# Fitting a helical minibinder to the TFIIS N-terminal domain

The chemical problem at this site was how to cover a small hydrophobic patch surrounded by charged and polar side chains. Isoleucines, a valine and a tryptophan lie among lysines, aspartates and amides, whose polar ends need either water or a partner. The target was the TFIIS N-terminal domain of a putative transcription elongation factor S-II from Caenorhabditis elegans.

Target sequence: EETQSLCKQVDDICNNGMESVEQCNKLLDQLSKIPMSIEIIQKTNIGIKVNMMRKKVTDDAVAKRAKNIIKDWKNVVDGK

Starting minibinder, 88 residues: SNKFRGWTKGQLRRGIRETKADIKETIPQTPRTMKRLKGELREAKAAGDKKATRATQAVIKFYRIISKSQLEDMFRDLRELKALLAAQ

Here is the predicted structure of the unmutated complex.
């Protein structure tokens, strides 16, 4: 449920393209609080959506934060 | 804008070293994880477990997309870092 709301926020950022750094950082703060599990990756496509977002954002710090969160999620799949 | 703008020669050299290390670690990990996930998919299908089958397929989709994207970024970063260092 919370993850579905986050997916919608990611979709909105991707569709609008010019979202503020503040909005992106608030979203990333929420994403970093999710105890990442295989179940969340399985249910929501949130990881794929966040990867699409990070490629579209122009702020380098926001893109780097998103990239690091995705790396952490990938490490869960790798068993690290 | 260029994410390495303003970096010193030392920062560029460190970035090159770190990116090469990341590539060296990532390349063998990808096929290892995919082999494991594909094995899990076969077991779920053989058991007739539709929930586990869909779940494993979703993880494979995530992993394939992210691994490709990550490697593309690493090779792009390495090329850019080397070009910037050579330009100094």
């Amino acid at each position: 449920e919370e993850t579905q709301s986050l997916c919608k926020q990611v979709d909105d950022i991707c569709n609008n393209g010019m979202e503020s750094v503040e909005q992106c950082n608030k979203l990333l703060d929420q994403l970093s609080k999710i105890p990442m599990s295989i179940e969340i990756i399985q249910k929501t496509n949130i990881g794929i959506k966040v990867n699409m977002m990070r490629k579209k954002v122009t702020d380098d710090a926001v893109a780097k934060r998103a990239k690091n969160i995705i790396k952490d999620w990938k490490n869960v799949v790798d068993g690290k | 804008s260029n994410k390495f703008r303003g970096w010193t020669k030392g920062q560029l050299r460190r970035g090159i070293r770190e990116t090469k290390a990341d590539i060296k670690e990532t390349i063998p990990q990808t096929p290892r994880t995919m082999k494991r996930l594909k094995g899990e998919l076969r077991e779920a299908k053989a058991a007739g477990d539709k929930k586990a089958t869909r779940a494993t397929q979703a993880v494979i989709k995530f992993y394939r997309i992210i691994s490709k994207s990550q490697l593309e970024d690493m090779f792009r970063d390495l090329r850019e870092l080397k070009a910037l260092l050579a330009a100094q």

Nothing was measured in a lab: the structures were predicted, and each effect was judged by how the model rated the interface.

The binder's second helix lay across the patch, with its first helix and N-terminal loop reaching the edges. At each step, a script mutated the parent sequence, meaning the best design up to that point. Below, target residues are labeled as such, and all others belong to the binder.

## Helix 2 against target Q42 and K74

Step 1 was A55G/Q70E/Q88H. In helix 2, A55 rested against target Q42 and Q70 against target K74, while the terminal Q88 had no lasting contact. The calculation favored this set, and it became the parent sequence. E70 still lay along target K74 and now formed a salt bridge with it, G55 only grazed target Q42, and H88 stayed free. The new charge pair is a plausible reason, though the extra room at position 55 may also have helped.

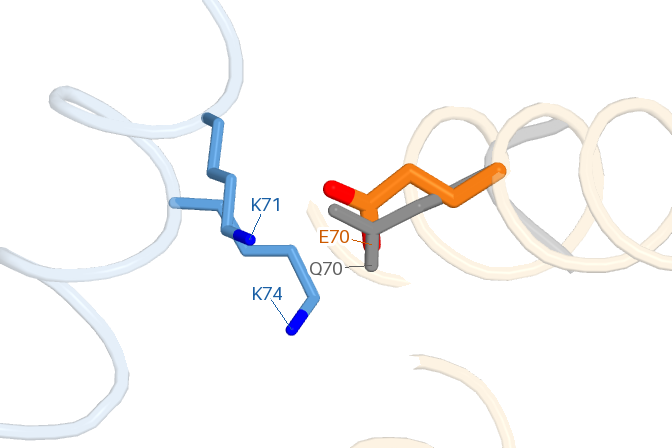
Q70E beside target K71 and K74, with the old side chain in gray, the new one in orange and target residues in blue. These views use one predicted model apiece and draw its polar contacts as dashes; the text follows the consensus of the predictions, so the two can differ.

Step 2, G55Y/S67D, changed two helix 2 residues that only brushed target Q42 and K74, respectively. The pair was disfavored. Y55 pressed against target Q42 and K43, and D67 made a salt bridge to target K74, but A58 and E70 lost packing. The added contacts may have come at the expense of a better existing fit.

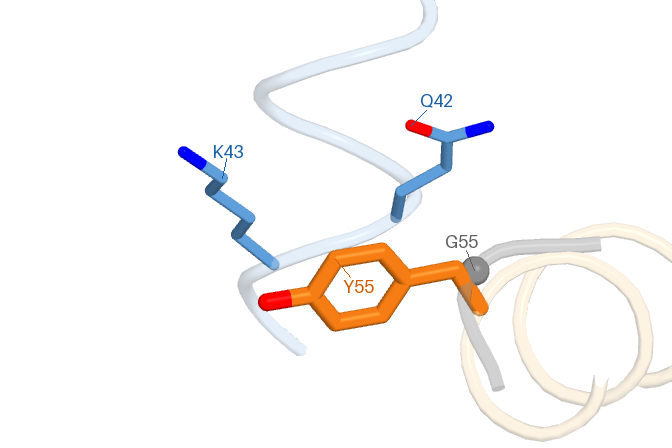
G55Y with target Q42 and K43.

In step 3, F4R/G10S/G55L, the glycine near target Q42 changed along with loop and helix 1 residues that had no steady partners. This was probably disfavored, and the parent sequence stayed. L55 reached target Q42, R4 and S10 remained unengaged, and F62 lost its contact with target K74. A larger residue at 55 may have shifted how the helix sat.

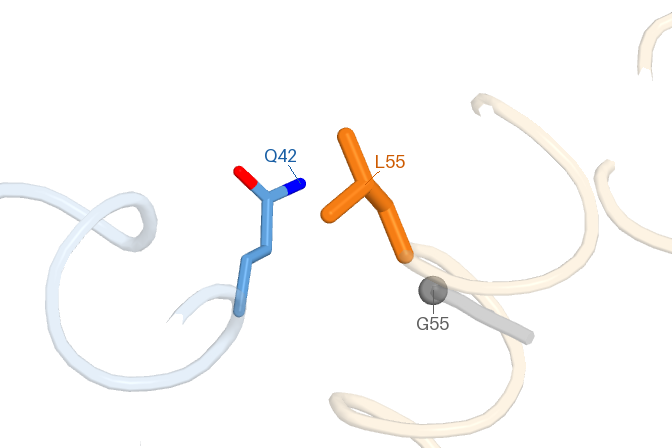
G55L next to target Q42.

Step 4 introduced Q29R/G55A/V59I. Q29 in helix 1 had touched target D78, G55 had skimmed target Q42, and V59 had sat against target Q42 and V77. The calculation disfavored the combination. A55 regained its packing, I59 extended to target I38 and I41, and S69 lost its hydrogen bond to target N51. R29 paired with target D78 but also approached target K74 and K80, so either repulsion or crowding could explain the loss.

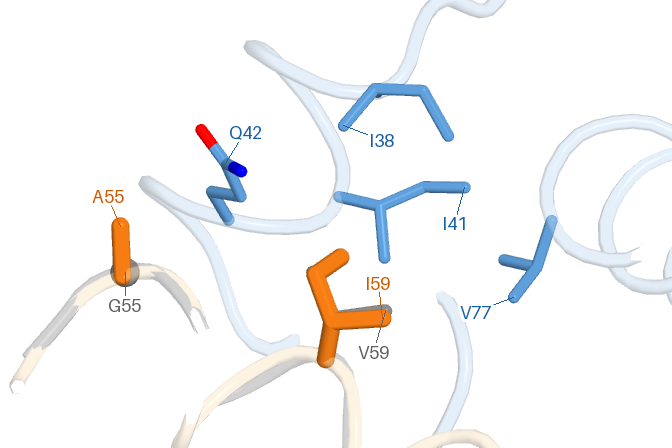
V59I and G55A with target I38, I41, Q42 and V77.

Step 5 was R5L/E25A/L81M, of which only E25 in helix 1 had a steady contact, a salt bridge to target K80. The result was about even, and the mutations were not kept. The bridge disappeared while E70 gained one to target K71. Exposed ion pairs often contribute little because water already solvates them well, although the new pair might also have compensated.

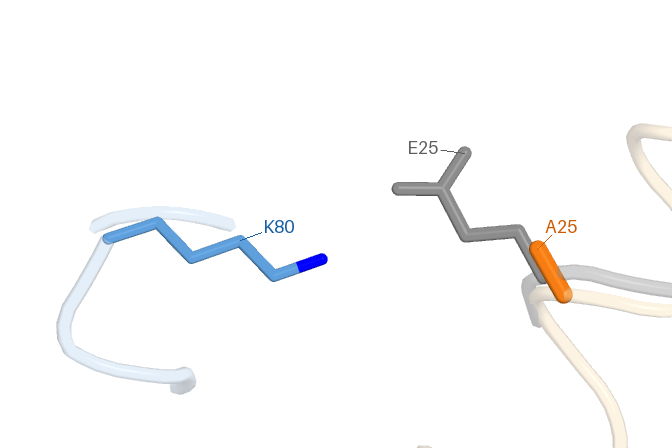
E25A and target K80.

Step 6, G55T/T56L, replaced neighbors that both lightly touched target Q42. It came out disfavored. T55 leaned on that glutamine and L56 found no partner, while V59 lost contact with target Q42 and I66 with target K74. Bulk at 55 may again have disturbed packing farther along the helix.

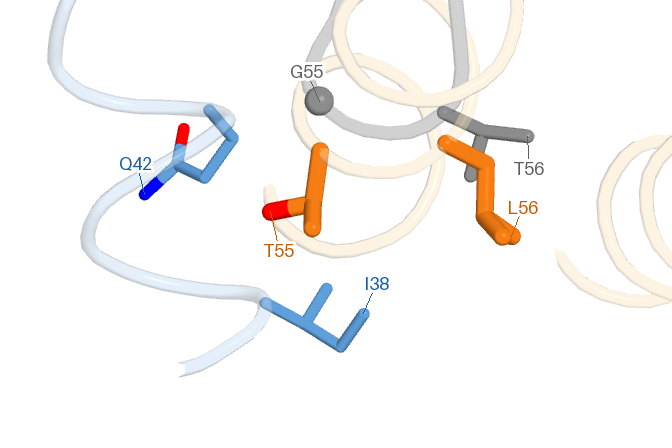
G55T and T56L near target I38 and Q42.

## The hydrophobic patch and its polar border

Step 7 made Y63E/S69Q/D77Y in helix 2. Y63 had covered target K74, V77 and D78, hydrogen bonding to the last; S69 had bonded to target N51 and R54; and D77 had paired with target K67. The calculation was essentially indifferent. Q69 kept the serine's bonds and Y77 hardly reached the target. E63 formed a salt bridge with target K74 but sat near the like charge of target D78, so gains and losses may have canceled.

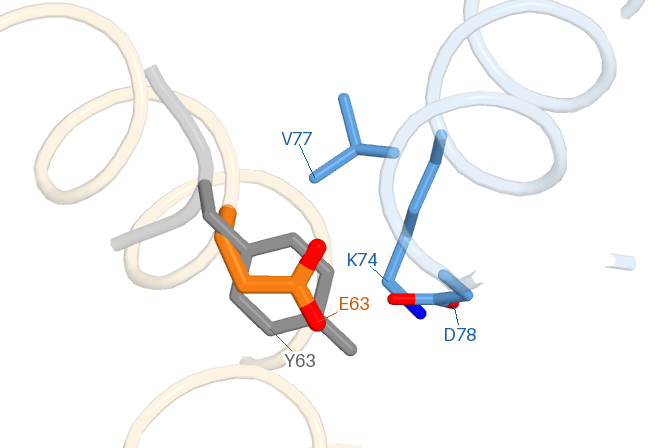
Y63E with target K74, V77 and D78.

Step 8 was V59S/I66H. V59 had nestled against target Q42 and V77, and I66 against target N51, I70 and K74. This pair was strongly disfavored. S59 made only glancing contacts, H66 no longer reached target K74, and F62 traded target I41 for target I70. Putting polar groups at two hydrophobic packing positions likely sacrificed nonpolar burial, though their separate costs are unknown.

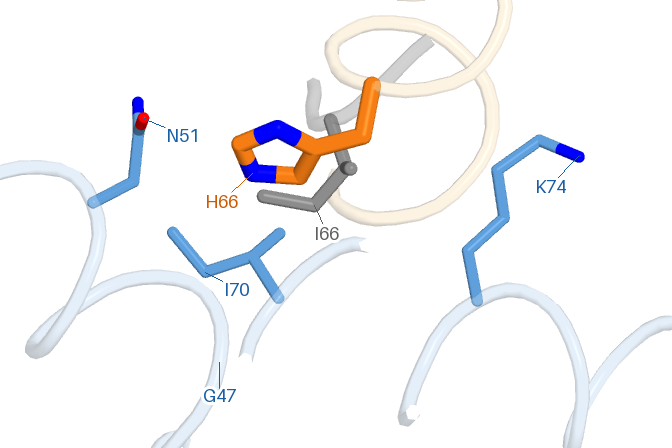
I66H among target G47, N51, I70 and K74.

In step 9, R36I/Y63W/I65T, the original arginine had hydrogen bonded to the backbone of target V77, Y63 had spanned target K74, V77 and D78, and I65 had touched target I48. Little changed in the calculation. W63 and T65 preserved the packing, while the hydrogen bonds from positions 36 and 63 vanished. Those bonds were apparently dispensable, or were offset by new ones such as Q29 to target D78.

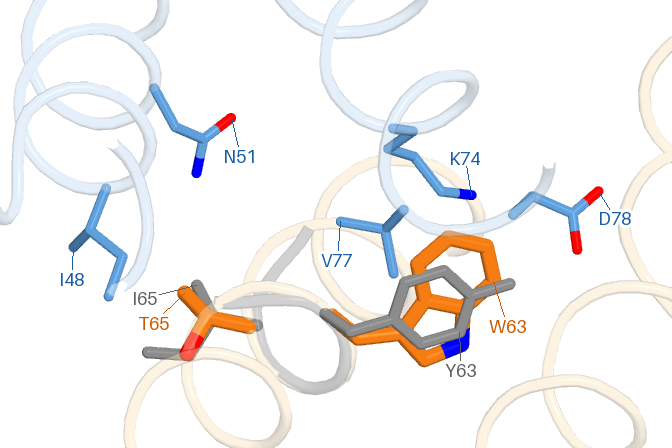
Y63W and I65T with target I48, N51, K74, V77 and D78.

Step 10 was D22E/K61R. D22 in helix 1 had grazed target K71, and K61 in helix 2 had lain against target I48. The pair was slightly favored and joined the parent sequence. Both new residues kept the same charges and partners, so the contacts do not explain the gain.

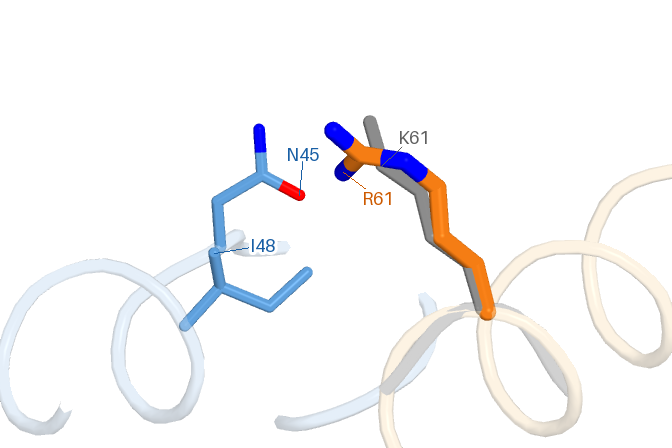
K61R beside target N45 and I48.

Step 11, L37I/E43A/E80L, altered a helix 1 leucine that brushed target V77 and two glutamates without steady contacts. It was neither favored nor disfavored. I37 remained marginal, and A43 and L80 stayed off the target. New hydrogen bonds from the N-terminal loop to target D60 brought no evident net benefit.

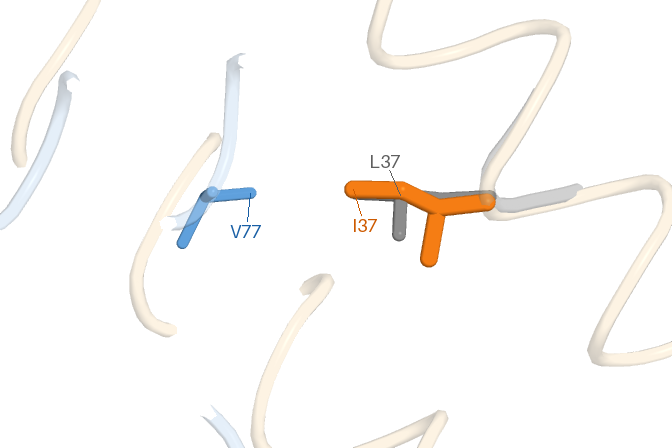
L37I near target V77.

Step 12 brought T56H/I66W/S69Q. T56 had skimmed target Q42, I66 had rested on target N51, I70 and K74, and S69 had bonded to target N51 and R54. The calculation rated this level with the parent sequence. H56 hydrogen bonded to target Q42, Q69 kept the serine's partners, and W66 spread onto target R54, K67 and K71. However, F62 lost target W73 and K74, suggesting that packing was redistributed without improving.

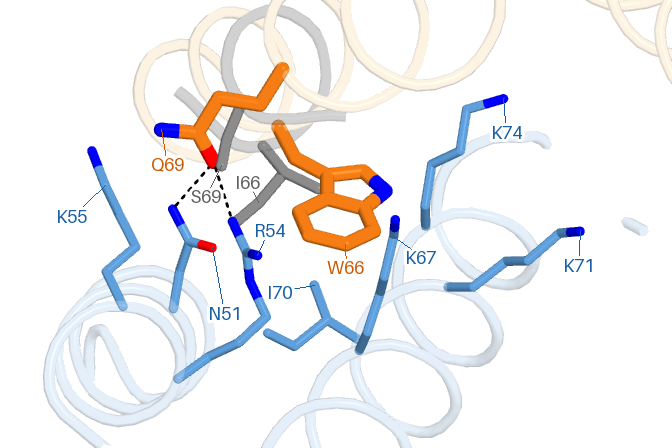
I66W and S69Q with target N51, R54, K55, K67, I70, K71 and K74.

Step 13 was K38L/R61N/I65V. K38 had no lasting partner, whereas R61 and I65 both lay against target I48. The outcome was roughly neutral. The shorter N61 and V65 barely reached that isoleucine, which suggests that covering it closely mattered little.

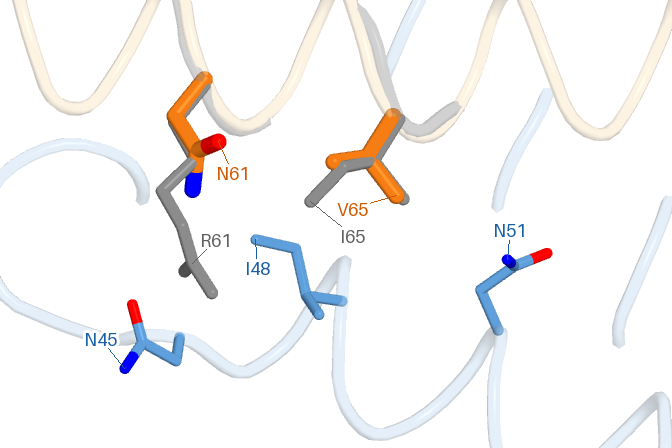
I65V and R61N with target N45, I48 and N51.

## The charged rim and adjoining helix contacts

Step 14, E25A/E43A, removed two helix 1 acids, the first paired with target K80 and the second free. The calculation showed no real preference. Neither alanine engaged the target, R61 slipped off target I48, and E72 gained a salt bridge to target K55. As in step 5, the bridge from E25 appeared expendable.

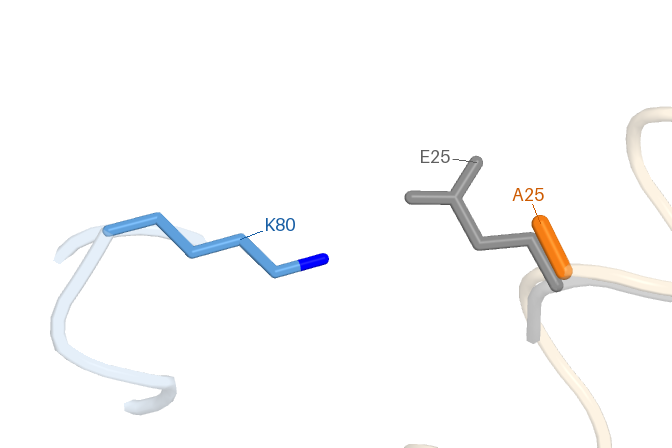
E25A shown with target K80.

Step 15 made K3A/W7Y in the N-terminal loop, where K3 sat near the like charge of target K67 and W7 had no steady contact. This was effectively a tie. A3 just brushed target D60, Y7 stayed free, and elsewhere R76 approached target R54 while S69 lost its bond to it. Any relief from removing the lysine seems to have been small or offset.

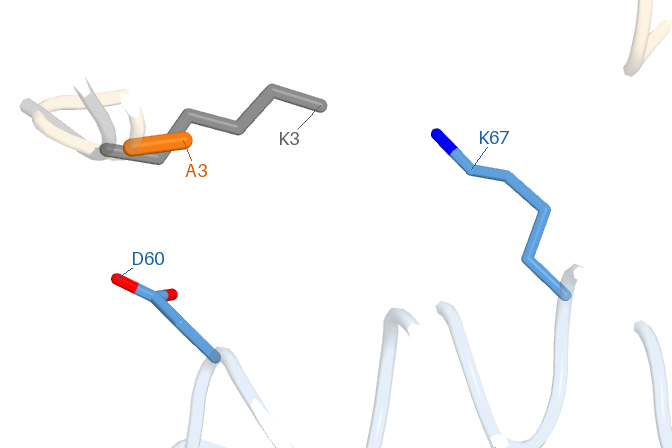
K3A with target D60 and K67.

Step 16 was Q29G/V59Y/Y63K. Q29 had touched target D78, V59 target Q42 and V77, and Y63 target K74, V77 and D78. The set was disfavored by the calculation. G29 lost contact, K63 paired with target D78, and Y59 stretched from target I38 and I41 to hydrogen bond with target D78 and the backbone of target K74. T33 and R36 lost their original hydrogen bonds, so the large ring may have disrupted the seating of helix 1.

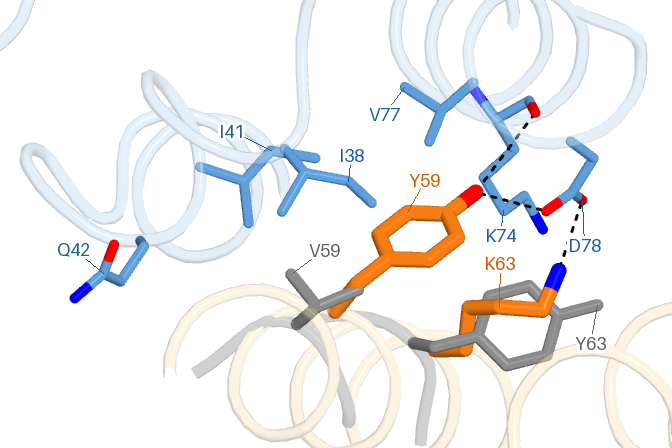
V59Y and Y63K with target I38, I41, Q42, K74, V77 and D78.

Step 17 introduced K3E/P31K/E80L. K3 was still near target K67, while P31 in helix 1 and E80 in helix 2 lacked steady contacts. The calculation slightly favored the trio, which was carried forward. E3 formed a salt bridge with target K64 and S1 bonded to target D60, although S69 let go of target R54. Reversing the charge plausibly suited this lysine-rich edge, but replacing a helical proline could also have helped without any direct contact.

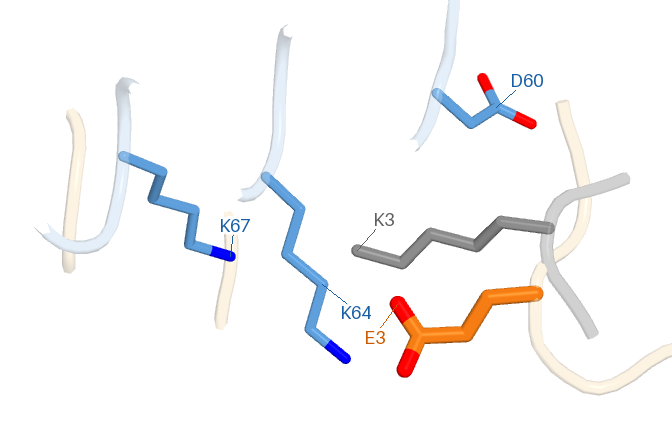
K3E with target D60, K64 and K67.

Step 18 was S1K/Y63L/S69N. S1 had bonded to target D60, Y63 had covered target K74, V77 and D78, and S69 had bonded to target N51 and K55. These mutations were disfavored. L63 retained only target K74, N69 kept its bond to target N51 but merely touched target K55, and K1 lay against target D60 without bonding. E3 also lost its salt bridge, so several small losses may have added up.

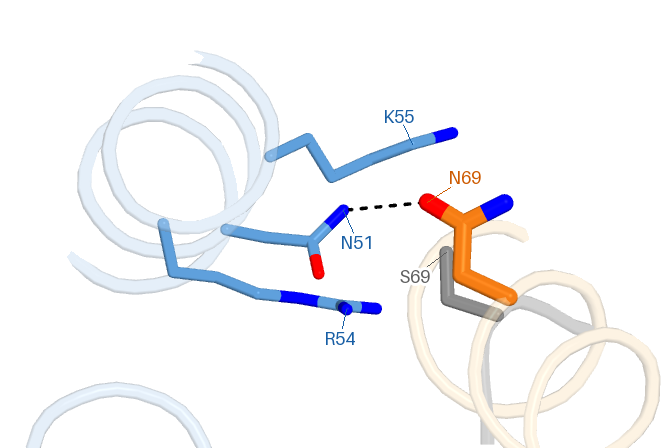
S69N beside target N51, R54 and K55.

Step 19, T33R/G55N/Y63D, replaced two hydrogen bond partners of target D78 and the glycine grazing target Q42. The calculation disfavored the change. R33 touched target D78 but came near the positive target K74, N55 met target I38, and D63 exchanged the ring's packing for a salt bridge to target K74. Since an acid at 63 was tolerated in step 7, repulsion at 33 or bulk at 55 may have contributed.

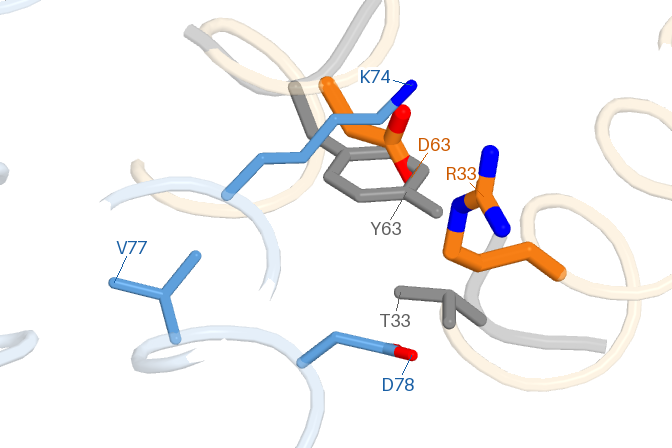
Y63D and T33R with target K74, V77 and D78.

## The interface as a whole

The best design was the one from step 17, carrying K3E/D22E/P31K/A55G/K61R/Q70E/E80L/Q88H. The calculation strongly favored it over the start, and its interface was predicted with confidence.

Final sequence: SNEFRGWTKGQLRRGIRETKAEIKETIPQTKRTMKRLKGELREAKAAGDKKATRGTQAVIRFYRIISKSELEDMFRDLRLLKALLAAH

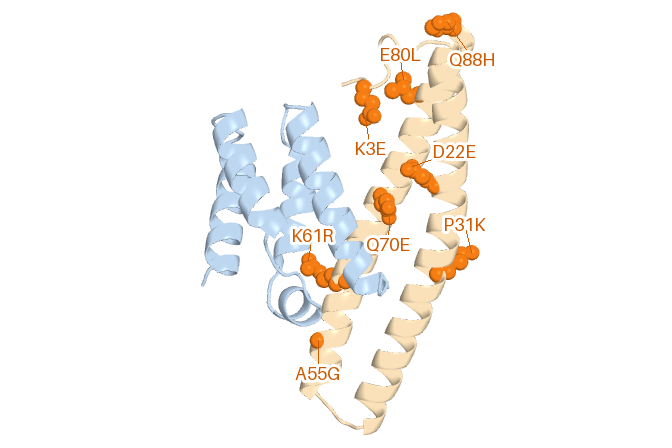
The final complex, with the target in pale blue, the binder in pale orange and side chains that differ from the start as orange spheres.

The predictions favored a hydrophobic stripe on helix 2, made of V59, F62, Y63 and I66. F62, which was never mutated, sat at its center against target I41, G47, W73, K74 and V77. Valine looked best at 59, isoleucine or tryptophan served at 66, and tyrosine or tryptophan preserved the packing at 63, although glutamate was tolerated there once. Every set that replaced G55 was disfavored or probably so, which points to keeping glycine beside target Q42.

Around that stripe, the favored designs placed acids opposite basic residues: E70 at target K74, D73 at target R54 and E3 at target K64. Serine or glutamine at 69 supplied hydrogen bonding to target N51, while Q29, T33 and R36 lined the edge at target V77 and D78. Positions 25, 36, 61 and 65 were forgiving.

Because mutations always came in groups, these preferences remain inferences. With that limit, the predictions argued against adding a side chain at 55, resizing V59, making 59 and 66 polar together, and bringing arginine to 29 or 33, where reaching target D78 also meant approaching target K74.